Engineer: The target is a DUF3558 domain-containing protein from Corynebacterium: MRTYTLAPLLAATLLAGCSSTTLIDAPSAPTNAPPSDASGQKAFVFESGTVPIGDFDPFALAPEDYFDPCNDITEDEFRRAGFTGEIKRSTDGEIDSPHGNSFCMFSEPGTFQSKGIANSDGNRSQAEQTRVMVDGIESNILPEIYVYRQEMPLVTTHPCIAQVDTMRGAIGTFFFSLDESYSFDDYCQIAVDLLEQLYLSGAHS

The starting binder is a nanobody, with both chains numbered sequentially: QVQLQESGGGLVQAGGSLRLSCAASGNSAVLYVAGWYRQAPGKEREFVAAILFNGNTKYADSVKGRFTISRDNAKNTVYLQMNSLKPEDTAVYYCASLLFGYWGQGTQVTVSS

Structure prediction before any mutation:
């Protein structure tokens, strides 16, 4: 009878001895490669699942396949990414997800700031046609982010949106403040930082 | 689709009051961050008031103490109560969804002296 027991601690080693071995089935272990899917495509990685970054066709993607950020991102994942304060979810709307419109806002009592996140069926190409694109604000961490503002003539204060396309629709983050100490560039940088941190936080899961 | 419908404008004597309403359809989040702006003839559109999701409000200095913005979530409606009106308040008043980037069509307020 051979001593293929685990008793000799694996340290074992070495061991040692059997070339094809189930013994070597031990351990691949590793380092989790951060935020990608199995094919190496960049992805958000949440407890709820993986959301691969990439193009989507809003006319072909089924409503139930859209990512639902407000329900599928956990409170811990949100807080690690910098979404602080009380959450308010919108569930009333004619949208094409199993949970209705996935839009949520975070605010701290007594502040003039709002930050939030939504899914969208508008991709980069549609934003370039219908929104005011913001140049000069980029992400080294997630270069696929594009930044835009709403087209609101004569309004000098409005949200900046940082957005990325995924195989499950677009995900956009925003920051808005009525506090005049913030510049519009600050809105954009904060929106980008939120989206980057969602991407990076998932890597810890 | 989102629509913003303003009402309550009209002609009023100086010192009088009006209440403007802005009703949104389509999505309850449209007015979570909402504002009122106004444009007088020959002038640029200017900020009047805003209300945030947390209920906090902000006013232009020219209307502070006279105007009050409020929101009725059940009706998906934002209001502007305008008291102690002055001729310089004469303008087209616009409701805005600041978060979603929508304007209403505007309602005329005319304050006679």

Where does it sit?

Analyst: On a target surface of strands and loops, including Phe103, Met105, Phe112, Met152, Phe176 and Leu178, which all three CDRs and some framework residues touch. Every structure and outcome here is computed, and no affinity is measured.

Engineer: What about histidine in place of the binder's Asn54, with leucine in place of Phe100? In CDR2, Asn54 hydrogen-bonds to the target's Glu108 and Thr111 backbones; in CDR3, Phe100 rests on its Phe103.

Analyst: Computed binding goes up, and this becomes the parent. His54 bonds to the target's Glu86 backbone and lies against Lys88, Met105, Phe106 and Ser107, while Leu100 makes little contact. The ring's broader contact may help, but neither mutation is isolated.

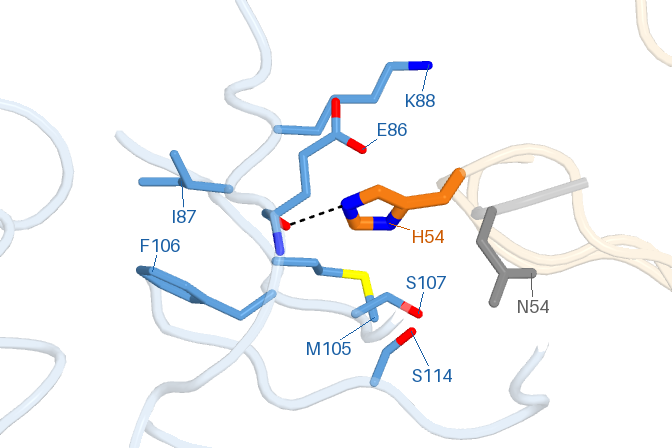
Histidine in place of Asn54 near target Glu86 and Met105, with the old side chain gray, the new one orange and target residues blue. Each close-up shows one of several predicted models, with close polar atoms joined by dashes; the text goes by what most predictions agree on, which may be fewer bonds.

Engineer: And tyrosine in place of both Asn27 in CDR1 and Ser97 in CDR3? They graze the target's Ile95 and Met152, respectively.

Analyst: That variant ranks far worse, with no reliable pose. The rings may be too bulky, though no contacts are available to show it.

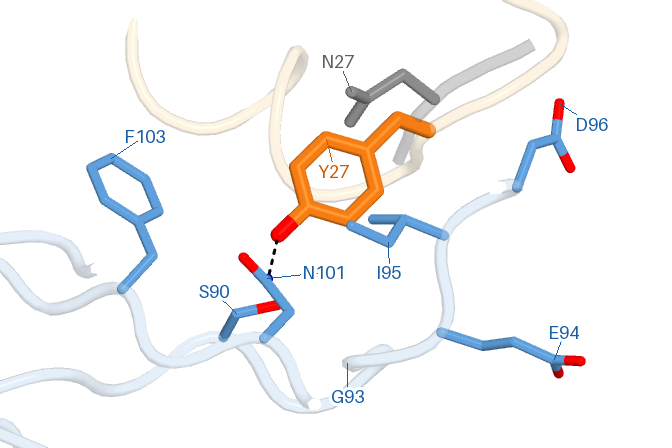
Tyrosine in place of Asn27, with target Glu94, Ile95 and Asp96.

Engineer: Tyrosine in place of Ser28, with aspartate in place of Phe53? Ser28 brushes the target's Asp92. Phe53 lies against its Lys88, Arg89, Phe103 and Met105.

Analyst: The modelled interface deteriorates. Tyr28 rests on Asp92, while Asp53 bonds to the target's Ser107 and Ser114 but keeps only Met105 of the old packing. Those bonds may not repay the loss of the ring, though either mutation could be responsible.

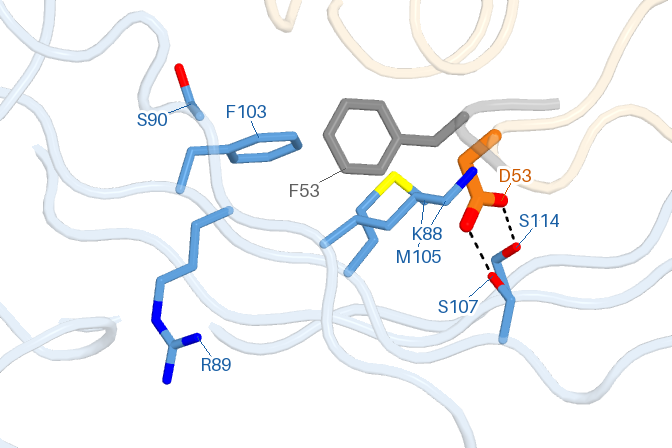
Aspartate in place of Phe53, with target Lys88, Met105, Ser107 and Ser114.

Engineer: How about aspartate in place of Tyr32 and glutamate in place of Leu98? Tyr32, in CDR1, bonds to the target's Ser90 and touches Phe103; Leu98 sits on its Met152.

Analyst: Computed binding goes down sharply, and the pose is uncertain. Putting charges against nonpolar side chains is a plausible cause.

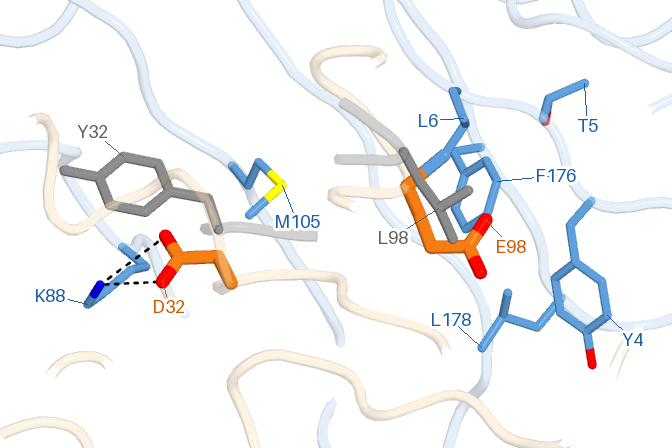
Aspartate in place of Tyr32 and glutamate in place of Leu98, with target Lys88, Met105 and Phe176.

Engineer: In CDR2, histidine in place of Leu52 and arginine in place of Lys58? Both touch the target's Phe112 and Leu178. Leu52 also reaches Phe176, and Lys58 bonds to the Leu178 backbone.

Analyst: The pair is predicted to bind worse, and the pose shifts. His52 gains a bond to the target's Ser114 but loses Phe176 and Leu178; Arg58 loses Phe112. Thinner coverage of this hydrophobic patch may be the cost.

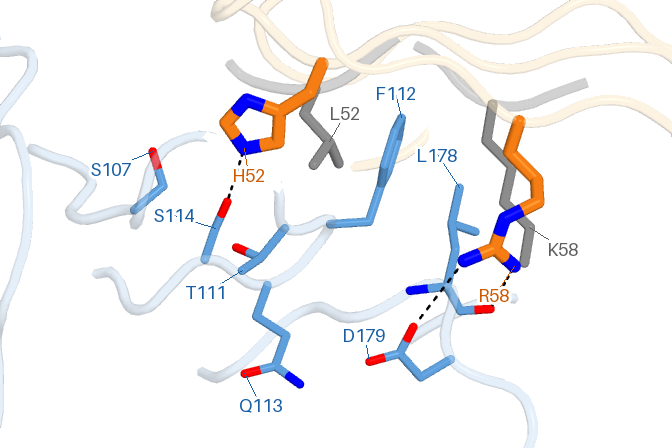
Histidine in place of Leu52 and arginine in place of Lys58, with target Phe112, Ser114 and Leu178.

Engineer: What does tyrosine in place of Asn56 do? That CDR2 residue bonds to the target's Thr111 backbone.

Analyst: It ranks worse. Tyr56 leans on the target's Pro109 and gives up the bond, suggesting that this loop prefers a small polar partner.

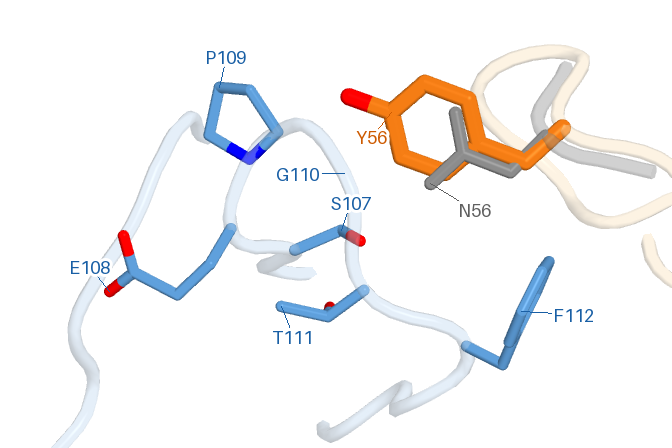
Tyrosine in place of Asn56, with target Pro109, Gly110 and Thr111.

Engineer: Phenylalanine in place of Tyr32, which meets the target's Ser90 and Phe103?

Analyst: This is computed to be unfavorable. Phe32 contacts the target's Arg89, Ser90, Phe103 and Met105, but the Ser90 hydrogen bond is gone. Only a hydroxyl is removed, so that group probably matters more than the extra packing.

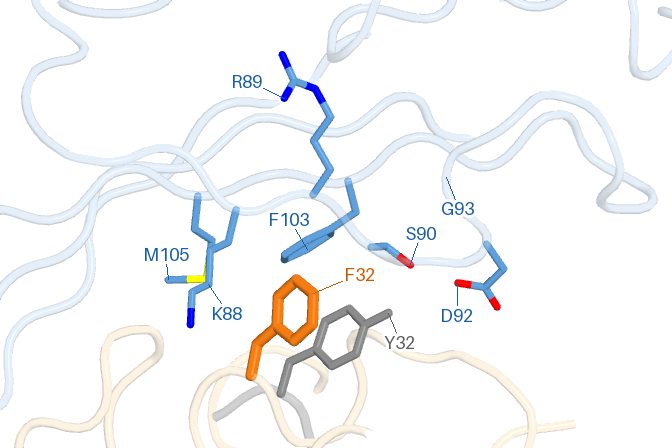
Phenylalanine in place of Tyr32, with target Arg89, Ser90 and Phe103.

Engineer: And serine in place of Phe53, the ring against the target's Lys88, Arg89, Phe103 and Met105?

Analyst: Computed binding goes down. Ser53 retains only Met105. As with aspartate, a short polar side chain seems unable to cover the surface that the ring does.

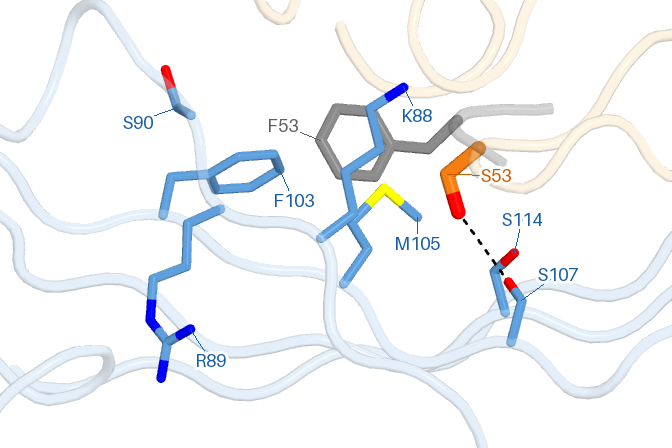
Serine in place of Phe53, with target Lys88, Phe103 and Met105.

Engineer: Glutamate in place of Asn27, with arginine in place of Ser97? The parent's residues only skim the target's Ile95 and Met152.

Analyst: The variant ranks far worse and has no dependable pose, so contacts cannot explain it. Light contact evidently does not guarantee that a pair of positions is free to change.

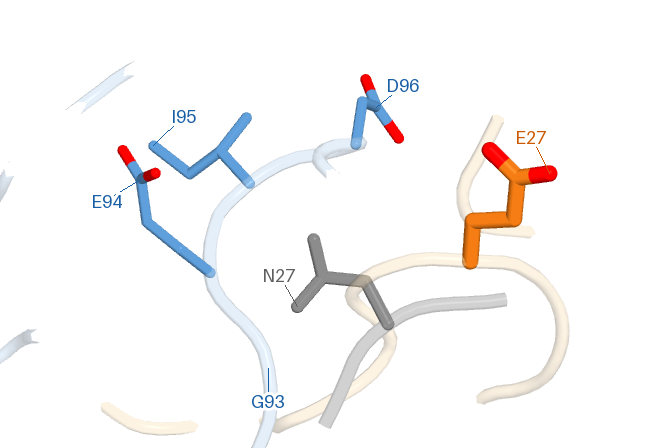
Glutamate in place of Asn27, overlaid on the parent's pose, with target Glu94, Ile95 and Asp96.

Engineer: Aspartate in place of Leu52, which covers the target's Phe112, Phe176 and Leu178?

Analyst: The modelled interface deteriorates and the pose moves. Asp52 makes only glancing contacts, including the target's Phe112 and Ser114. A short, charged group probably suits this greasy patch poorly.

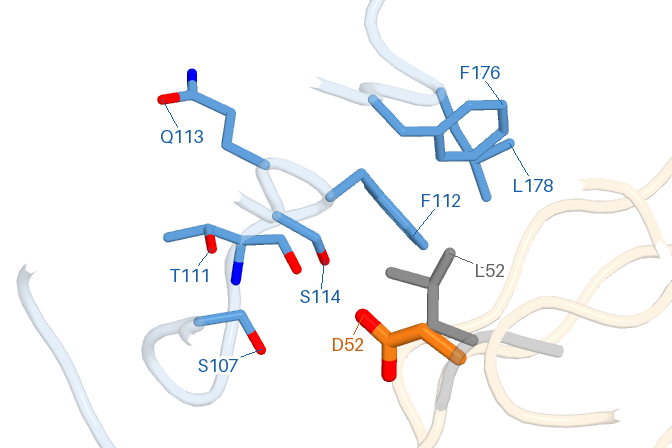
Aspartate in place of Leu52, with target Phe112, Phe176 and Leu178.

Engineer: What about phenylalanine in place of Tyr32, with proline in place of Lys58? Those residues bond to the target's Ser90 and Leu178 backbone, respectively.

Analyst: It is predicted to bind worse, in a shifted pose. Pro58 still touches the target's Phe112 and Leu178, but both bonds disappear. Phe32 is unfavorable alone, so proline's share is unclear.

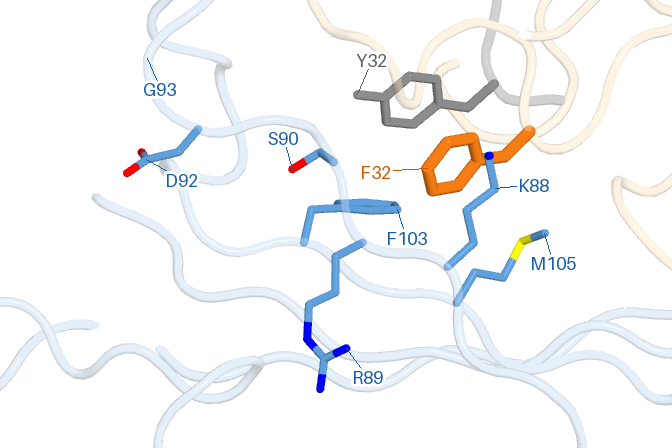
Phenylalanine in place of Tyr32, with target Lys88, Ser90 and Phe103.

Engineer: Phenylalanine in place of Tyr32, with asparagine in place of His54? Tyr32 bonds to the target's Ser90, and His54 spreads over its Glu86, Lys88 and Met105.

Analyst: This ranks worse. Phe32 again packs without the bond, and Asn54 is left with a bond to the target's Glu108 backbone. That fits a useful role for histidine, but the missing hydroxyl could explain the drop by itself.

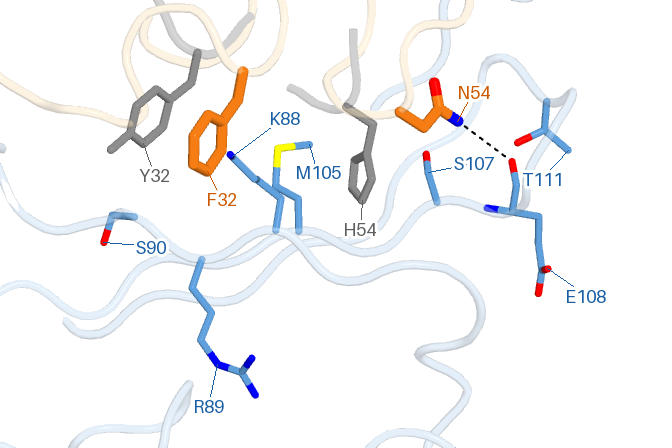
Asparagine in place of His54 and phenylalanine in place of Tyr32, with target Ser90, Met105 and Glu108.

Engineer: And tyrosine in place of Leu52, on the target's Phe112, Phe176 and Leu178?

Analyst: The modelled interface improves, making this the parent. Tyr52 loses Phe176 but keeps Phe112 and Leu178, and bonds to the target's Ser114 and Phe112 backbone. It seems to add polar contacts while preserving more packing than histidine or aspartate does. The binder's CDR1 contacts also rearrange.

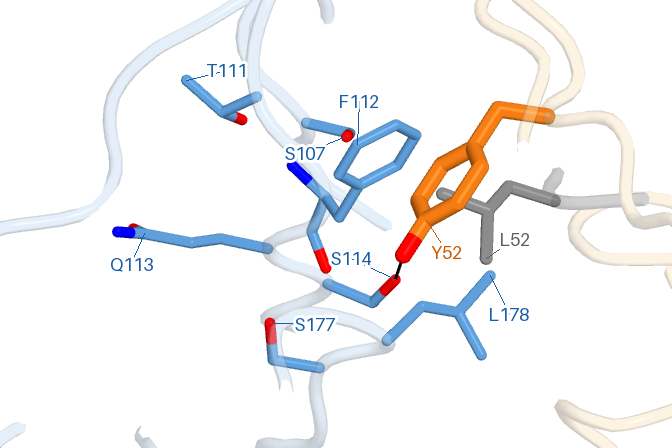
Tyrosine in place of Leu52, with target Phe112, Ser114 and Leu178.

Engineer: Proline in place of Asn27, which now bonds to the target's Glu94 backbone and rests on Ile95?

Analyst: Computed binding falls steeply. Pro27 has no lasting contact, and the binder's neighboring Ser28 and Ala29 lose contacts with the target's Asp92 and Phe103. Proline may distort CDR1, and every variant replacing Asn27 so far fares badly.

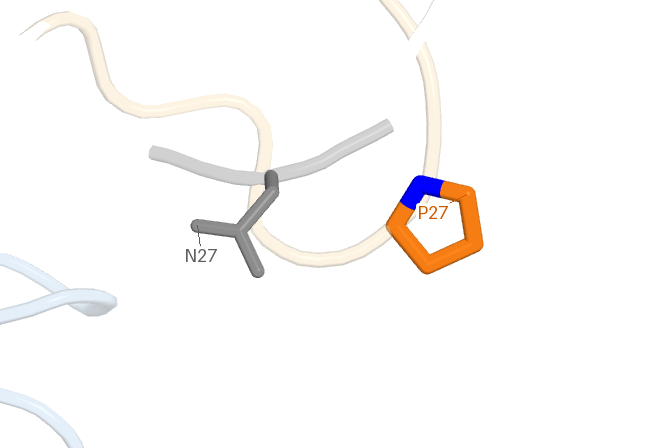
Proline in place of Asn27, with the parent overlaid on the new pose and no target residue near enough to draw.

Engineer: Arginine in place of Tyr32, with histidine in place of Gly101? Tyr32 now touches the target's Lys88, Phe103 and Met105 and bonds to the Arg89 and Ser90 backbones. Gly101, in CDR3, grazes its Gln150 and Met152.

Analyst: This is computed to be strongly unfavorable, with no trustworthy pose. Losing the tyrosine fits the earlier results, but replacing the flexible glycine could also hurt.

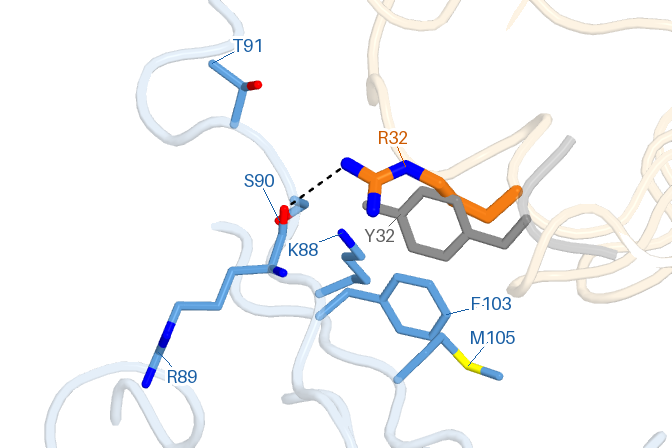
Arginine in place of Tyr32, with target Lys88, Arg89 and Phe103.

Engineer: Aspartate in place of Ser28, with serine in place of Asn56? Ser28 bonds to the target's Ser90 and Asp92; Asn56 touches its Gly110 and bonds to the Thr111 backbone.

Analyst: The variant is predicted to bind better and is carried forward. Asp28 hydrogen-bonds with the target's Ser90, Thr91 and Asp92, while Ser56 bonds to the Gly110 backbone. That network may outweigh repulsion from Asp92, though the two mutations cannot be separated.

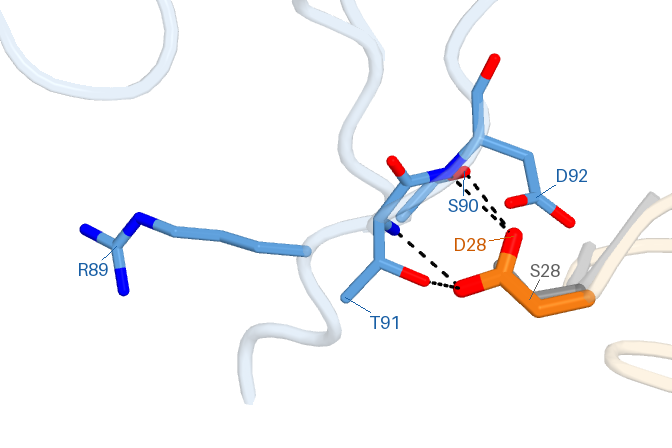
Aspartate in place of Ser28, with target Ser90, Thr91 and Asp92.

Engineer: Which design comes out best?

Analyst: That last variant, which carries Asp28, Tyr52, His54, Ser56 and Leu100. It ranks far better than the start, with a confidently predicted interface: QVQLQESGGGLVQAGGSLRLSCAASGNDAVLYVAGWYRQAPGKEREFVAAIYFHGSTKYADSVKGRFTISRDNAKNTVYLQMNSLKPEDTAVYYCASLLLGYWGQGTQVTVSS

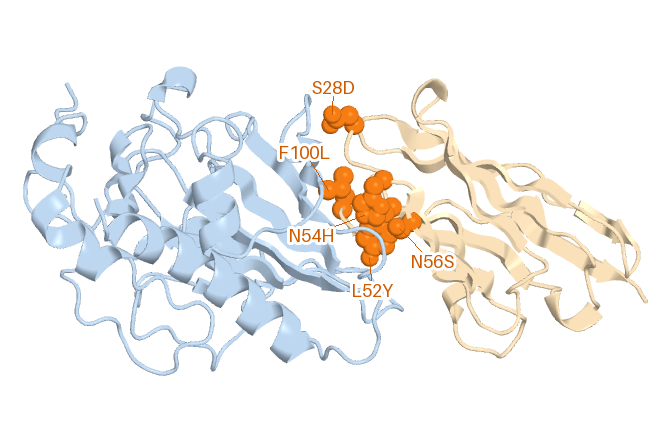
The final complex, with the target pale blue, the binder pale orange and the mutated side chains as orange spheres.

Engineer: So what does this target want from a binder?

Analyst: The predictions favor aromatic packing edged with hydrogen bonds. The binder's Tyr32 and Phe53 cover the target's Lys88 and Met105, while Tyr52 and Lys58 cover its Phe112 and Leu178. Both tyrosines also bond to target backbone. The binder's Leu98 and Leu99 meet the target's Met152 and Phe103, respectively, and framework Tyr37 and Trp103 meet its Val155, although their contributions are not isolated.

Against the target's loops, the predictions favor keeping the binder's Asn27 and, less certainly, having aspartate at 28, histidine at 54 and serine at 56. They argue against removing Tyr32's hydroxyl, against short polar residues at 52 or 53, and against proline at 27 or tyrosine at 56. Changes at 97 and 101 also call for caution, though they appear only alongside other mutations.